# A helical minibinder for a YozE SAM-like protein

The target was the YozE SAM-like domain-containing protein of *Fictibacillus aquaticus*, possibly just one domain of it: MRLSGKWTEKMITKALADYFGSEETLPFSKEEYKELAHKVLQEWNGGENEEAFYSLVHDAVYDMLTN

The starting binder had 79 residues: SKFLSEEEAEEKMRRVEELKERFERGEATRKELSELASLSVIVVRDFLRKNPEYREEGARALMRLLDELRERFKELAAQ

Here is the predicted structure of the unmutated complex.
Amino acid sequence: MRLSGKWTEKMITKALADYFGSEETLPFSKEEYKELAHKVLQEWNGGENEEAFYSLVHDAVYDMLTN
Amino acid sequence: SKFLSEEEAEEKMRRVEELKERFERGEATRKELSELASLSVIVVRDFLRKNPEYREEGARALMRLLDELRERFKELAAQ
Repeated sequence: MRLSGKWTEKMITKALADYFGSEETLPFSKEEYKELAHKVLQEWNGGENEEAFYSLVHDAVYDMLTN
Repeated sequence: SKFLSEEEAEEKMRRVEELKERFERGEATRKELSELASLSVIVVRDFLRKNPEYREEGARALMRLLDELRERFKELAAQ
């Protein structure tokens, strides 16, 4: 159970790739990835519902855009 | 710092508009759609940093575009 932070970053990258068509063209810095991961982890209940996780990623990106 | 110059912002916005037109006409390649997604984030974030009164409106518009692109990428993957 020590992998959730690293696992979350991988899942966030995969979710973002769905929006951008590739993991290689993502317009976020390393610092921004860490921020996104932090926000998702704060809200994530540990559920396995993929749609709920995807929604948290969507909201984190929105929050980054508005700040 | 991280702000685009006026020239950079204008050039990137012009490219975004061109790519959006191709997307709307169904003429954009997968690589062009990927460029549209990435470049739109860059351009919109720069605009919203310079014009914070448009923050919510601009962010919502960008997320709608990203949602549309995600659907198109799913369609392309399914053939």

Binder helix 2 lay against target Phe20 and the following loop, with binder Arg45 forming a salt bridge to target Glu32. Binder helix 3 covered target Tyr19 and the helical surface from Tyr54 to Thr66. All structures and binding effects described here came from computation, not measurement. Each design carried substitutions in the baseline, meaning the best binder so far.

## Around target Tyr19 and Phe20

The first design changed serine 34 to glutamate, methionine 63 to lysine and arginine 70 to leucine. One would expect it to bind much more weakly than the baseline. Ser34 had hydrogen-bonded to target Phe20 and Thr25, Met63 had rested on target His58, Val61 and Tyr62, and Arg70 on target Asp18, Tyr19 and Tyr54. No reliable complex emerged, but placing lysine's charge on a largely nonpolar patch was a plausible cost.

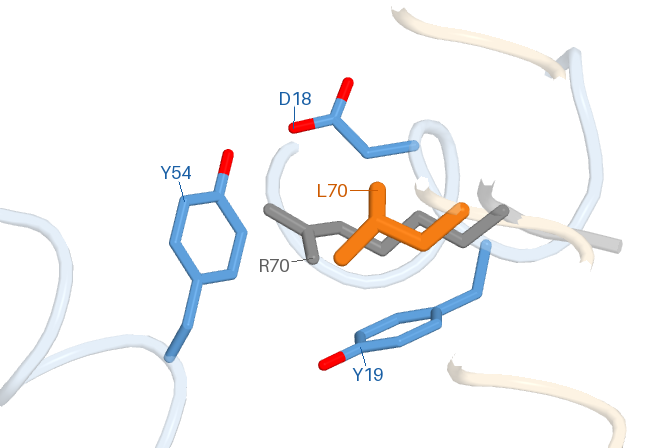
Arginine 70 to leucine near target Asp18, Tyr19 and Tyr54, with the old side chain gray, the new one orange and target residues blue. Throughout, dashed lines are the polar contacts of just the one model drawn; only those that persist from model to model count as bonds in the text.

Changing valine 41 to alanine, glutamate 56 to glutamine and phenylalanine 73 to leucine sharply weakened predicted affinity. Val41 had met target Phe20 and Pro27, Phe73 had covered target Tyr19 through Gly21, and Glu56 had only grazed target Tyr62. The new placement was uncertain, though shrinking two hydrophobic side chains may have left gaps.

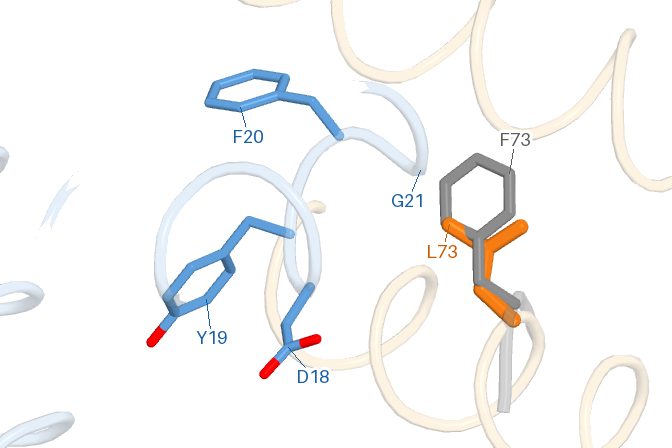
Phenylalanine 73 to leucine beside target Tyr19, Phe20 and Gly21.

Valine 41 to phenylalanine with phenylalanine 73 to arginine was a step backward in predicted binding. Phe41 additionally reached target Phe28 and Leu65, and Arg73 hydrogen-bonded to the backbone of target Asp18 and Tyr19. However, binder Ser34 lost its bond to target Thr25, and binder Leu66 left target Tyr19. The added contacts apparently did not repay the disturbance.

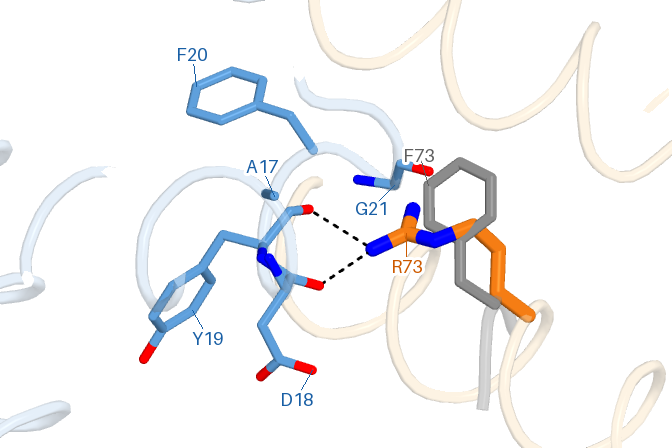
Phenylalanine 73 to arginine beside target Asp18 through Gly21.

## Along helix 3

For arginine 30 to lysine, arginine 55 to serine and leucine 62 to tryptophan, the prediction was a steep drop in binding. The arginines had hydrogen-bonded to the backbone of target Gly21 and Thr66, respectively, and Leu62 had touched target Leu65. Shorter replacements might not have reached, or tryptophan might have crowded the interface; no dependable model settled this.

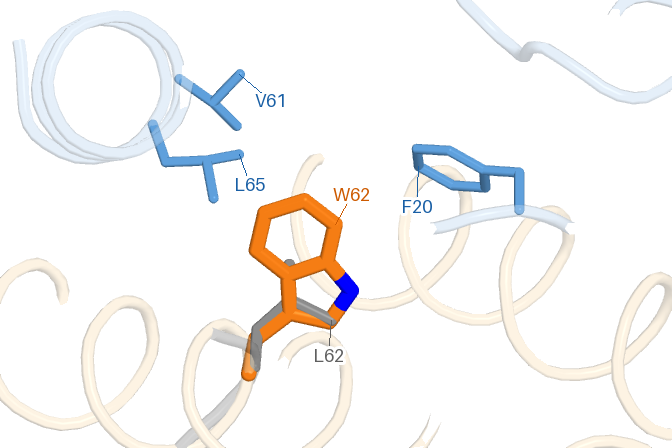
Leucine 62 to tryptophan near target Phe20, Val61 and Leu65.

With glutamate 56 to isoleucine and alanine 59 to leucine introduced, computed affinity fell. Ile56 made no lasting contact. Leu59 kept alanine's partners, target Tyr62 and Leu65, and added Thr66, but binder Arg60 and Leu62 lost their packing. The larger side chain may have propped the helices apart.

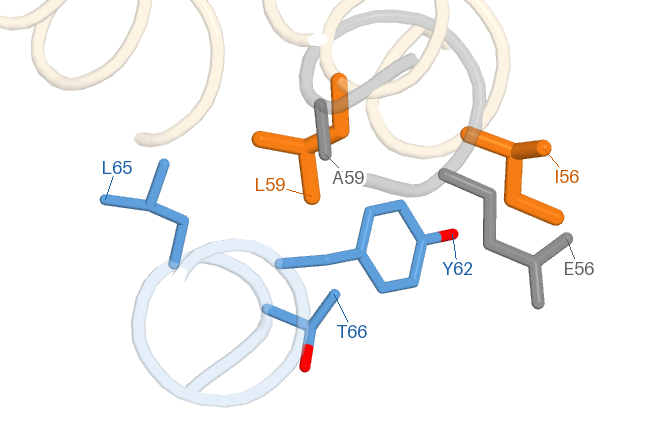
Alanine 59 to leucine and glutamate 56 to isoleucine near target Tyr62, Leu65 and Thr66.

For isoleucine 42 to threonine, leucine 62 to phenylalanine and aspartate 67 to glutamine, modelled affinity declined. Thr42 lost a faint contact with target Pro27, Phe62 still met target Leu65, and Gln67 skimmed target Tyr19 and His58 as aspartate had. These small differences did not clearly explain the result.

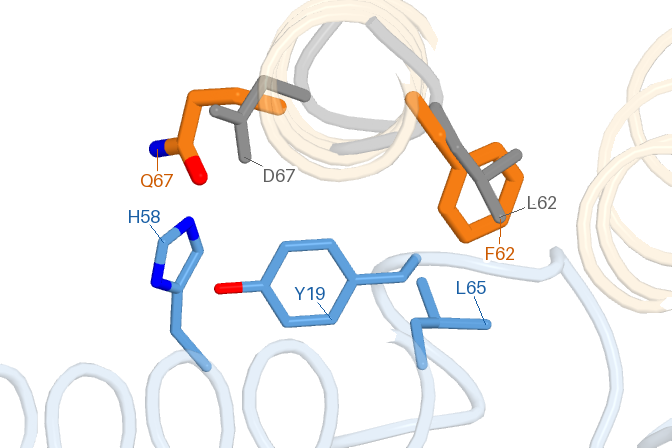
Aspartate 67 to glutamine and leucine 62 to phenylalanine near target Tyr19, His58 and Leu65.

A design combining leucine 62 to phenylalanine with phenylalanine 73 to tyrosine would be expected to bind far more weakly. It yielded no trustworthy complex. Since Phe62 had been accommodated in the previous design, suspicion fell on tyrosine's extra hydroxyl near target Tyr19 through Gly21, although it was not tested alone.

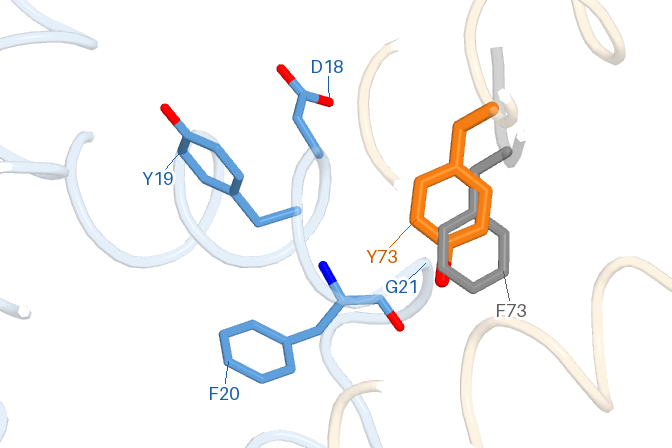
Phenylalanine 73 to tyrosine beside target Asp18 through Gly21.

## Where both helices met the target

Arginine 45 to asparagine with leucine 66 to lysine greatly reduced predicted affinity. Arg45 had paired with target Glu32 and lain against target Leu65, while Leu66 had contacted target Tyr19 and Phe20. The binder could not be placed reliably, plausibly because one substitution removed a salt bridge and the other brought charge against aromatic rings.

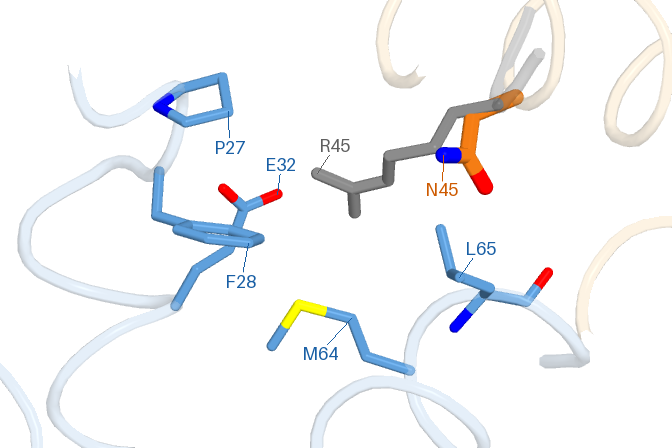
Arginine 45 to asparagine, overlaid on the earlier pose, near target Phe28, Glu32 and Leu65.

Serine 38 to glutamate, arginine 45 to tyrosine and leucine 66 to valine together were a major setback for predicted binding. Again the arrangement was unresolved. Glutamate may have been too large where serine had bonded to the backbone of target Thr25. Tyrosine could not replace the salt bridge, and valine had less reach toward target Tyr19 and Phe20.

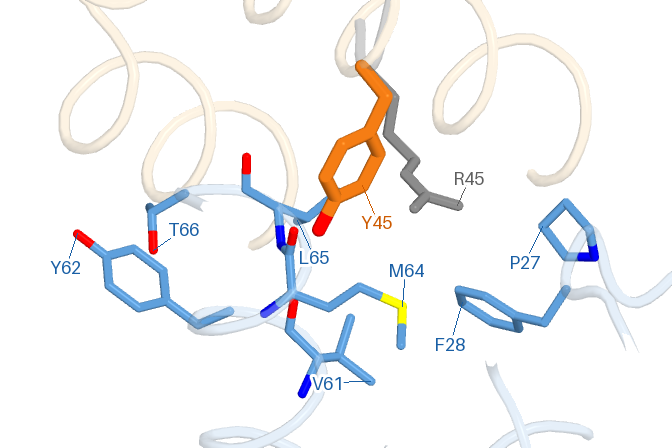
Arginine 45 to tyrosine, overlaid on the earlier pose, near target Pro27, Phe28 and Leu65.

The forecast for alanine 59 to serine with methionine 63 to phenylalanine was much weaker binding. Phe63 added target Leu65 to methionine's partners, but Ser59 and binder Leu62 both lost that residue, and binder Arg60 left target Tyr62. A rigid ring may have fitted less well than flexible methionine, or serine may have been too polar.

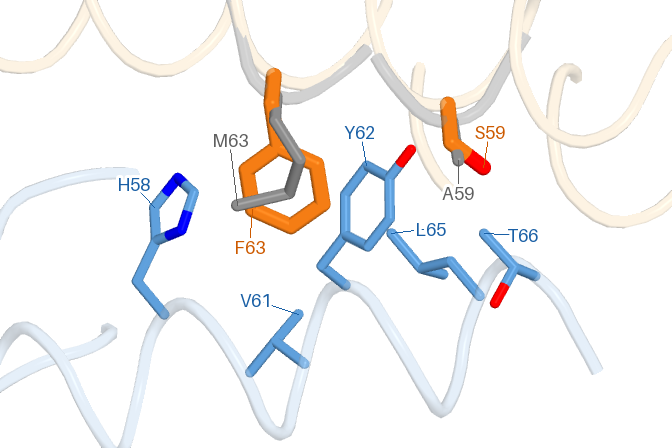
Methionine 63 to phenylalanine and alanine 59 to serine near target His58, Val61, Tyr62 and Leu65.

With serine 34 to leucine and leucine 66 to phenylalanine in place, computed affinity dropped steeply, and no credible pose remained. Leucine's side chain could not make serine's hydrogen bonds, and phenylalanine may have crowded target Tyr19 and Phe20.

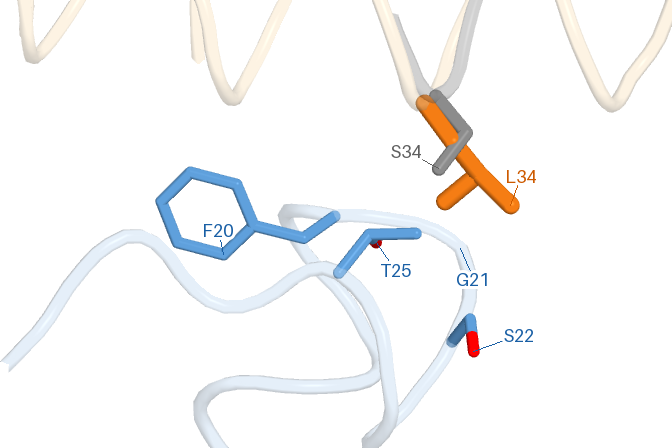
Serine 34 to leucine, overlaid on the earlier pose, near target Phe20, Gly21 and Thr25.

For leucine 62 to valine with arginine 70 to glutamine, predicted affinity stayed about level. Val62 still touched target Leu65, while Gln70 kept target Asp18 and Tyr19 but lost Tyr54. The positive charge at position 70 thus seemed dispensable. The starting binder remained the baseline.

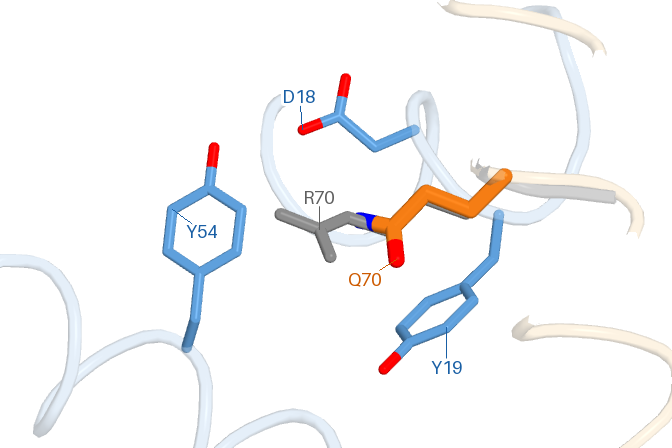
Arginine 70 to glutamine near target Asp18, Tyr19 and Tyr54.

## The target's Tyr19 to Pro27 stretch and His58

One would expect alanine 37 to arginine with arginine 70 to leucine to tighten binding. Alanine had touched only target Phe20; Arg37 lay against both Tyr19 and Phe20 and hydrogen-bonded to the Tyr19 backbone. Leu70 offered a nonpolar surface to target Tyr54 and His58. Helix 2 also resettled: Ser34 lost its hydrogen bonds, Ser38 switched from the backbone of target Thr25 to that of Phe20, and Val41 and Ile42 gained packing on target Phe28 and Pro27, respectively. Both substitutions entered the baseline.

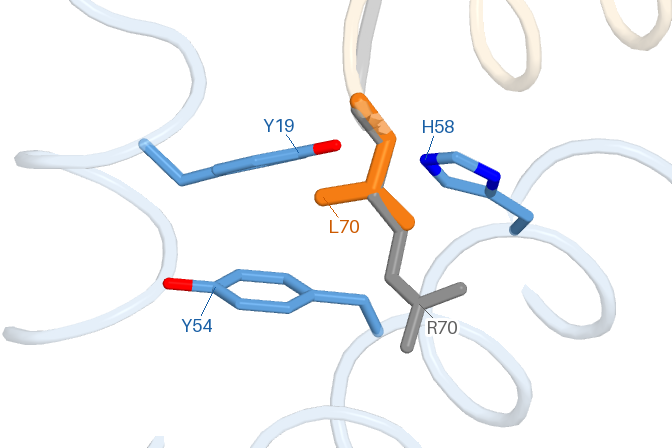
Arginine 70 to leucine near target Tyr19, Tyr54 and His58, with the old binder overlaid on the new pose.

Serine 38 to methionine with leucine 62 to isoleucine severely weakened predicted affinity, leaving no convincing complex. Leu62 had by now only brushed target Leu65, so the likelier cause was replacing the small hydroxyl bonded to target Phe20 with a long nonpolar chain.

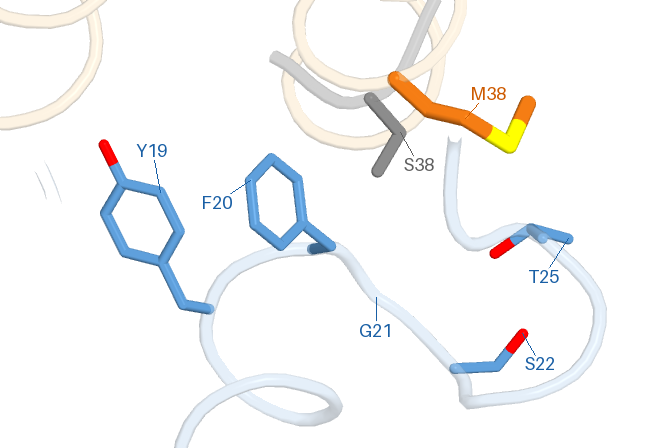
Serine 38 to methionine near target Phe20, Gly21 and Thr25.

Arginine 37 to alanine with serine 38 to glutamine was a large step backward in modelled binding. Ala37 lost target Tyr19, and Gln38 bonded to the backbone of target Thr25 instead of Phe20. Binder Val41 left target Phe28, while binder Ile42 and Arg45 lost contacts with target Pro27, suggesting that helix 2 had slipped back.

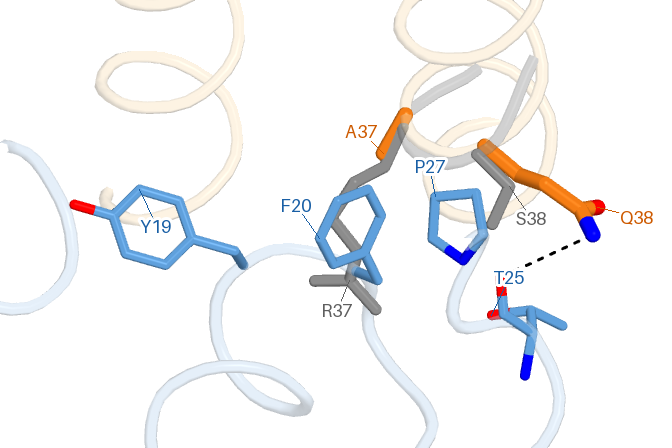
Serine 38 to glutamine and arginine 37 to alanine near target Tyr19, Phe20 and Thr25, with the old binder overlaid on the new pose.

For lysine 2 to proline with arginine 37 to alanine, the prediction was sharply reduced binding. Position 2 made no stable target contact in either form, so this design came close to isolating Arg37. Its backbone hydrogen bond and packing with target Tyr19 vanished, and binder Leu70 and Phe73 moving onto that ring apparently did not compensate.

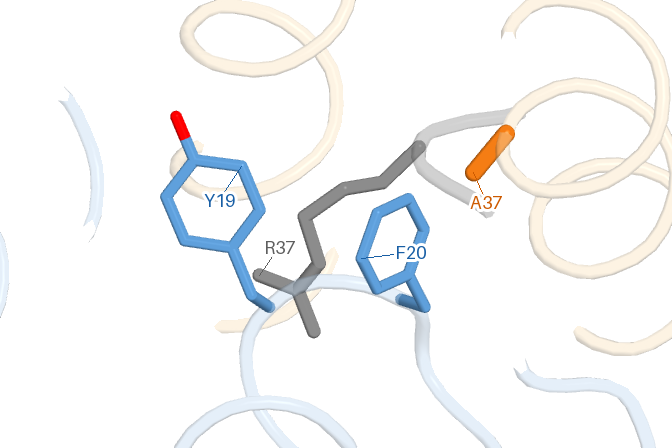
Arginine 37 to alanine beside target Tyr19 and Phe20.

With isoleucine 42 to leucine, arginine 60 to phenylalanine and aspartate 67 to tyrosine introduced, predicted affinity rose. Leu42 kept target Thr25 and Pro27 but lost Leu26, and Phe60 only grazed target Tyr62, where arginine had packed. Tyr67 traded aspartate's hydrogen bond to target His58 for packing against it. Ring contact may have helped, but the contacts did not single out a cause. All three substitutions were kept.

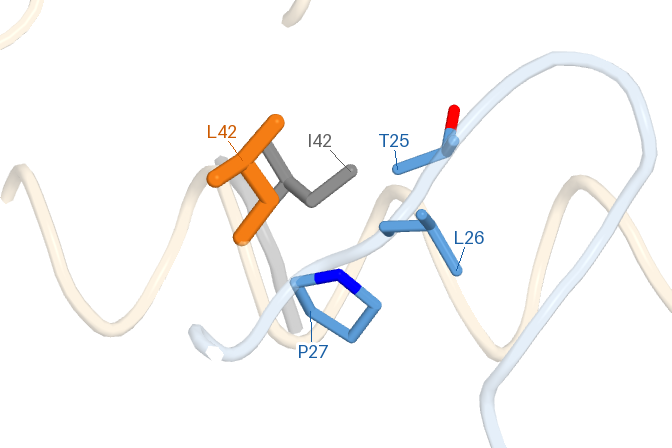
Isoleucine 42 to leucine beside target Thr25, Leu26 and Pro27.

## The whole interface

That design, carrying Arg37, Leu42, Phe60, Tyr67 and Leu70, was the best overall, with a confidently modelled interface and far stronger predicted binding than the start.

Its sequence was: SKFLSEEEAEEKMRRVEELKERFERGEATRKELSELRSLSVLVVRDFLRKNPEYREEGAFALMRLLYELLERFKELAAQ

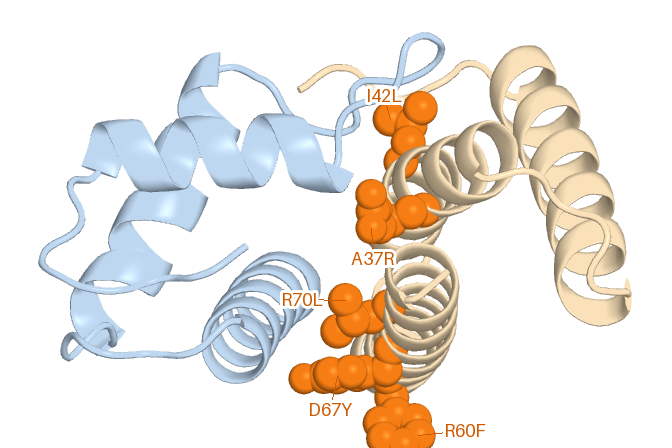
The final complex, with the target pale blue, the binder pale orange and side chains that differ from the start as orange spheres.

The predictions favored a nonpolar center held by well-placed polar contacts. On binder helix 2, the best-supported feature was Arg37, long enough to cover target Tyr19 and Phe20 and hydrogen-bond to the backbone. It was joined by small, polar Ser38, aliphatic Val41 and Leu42 over target Pro27, and positively charged Arg45 facing target Glu32.

On helix 3, they favored small Ala59 and flexible Met63 against target Tyr62, with Leu66, aromatic Tyr67 and Leu70 covering target Phe20, His58 and Tyr54. At the edges, binder Lys31 and Lys74 formed salt bridges with target Glu23 and Glu51.

The predictions argued against shortening Arg37, enlarging binder positions 38, 41 or 59, putting charge at 63 or 66, and replacing Arg45 or Phe73. Most of these cautions came from combined substitutions, so they applied less certainly to any single position.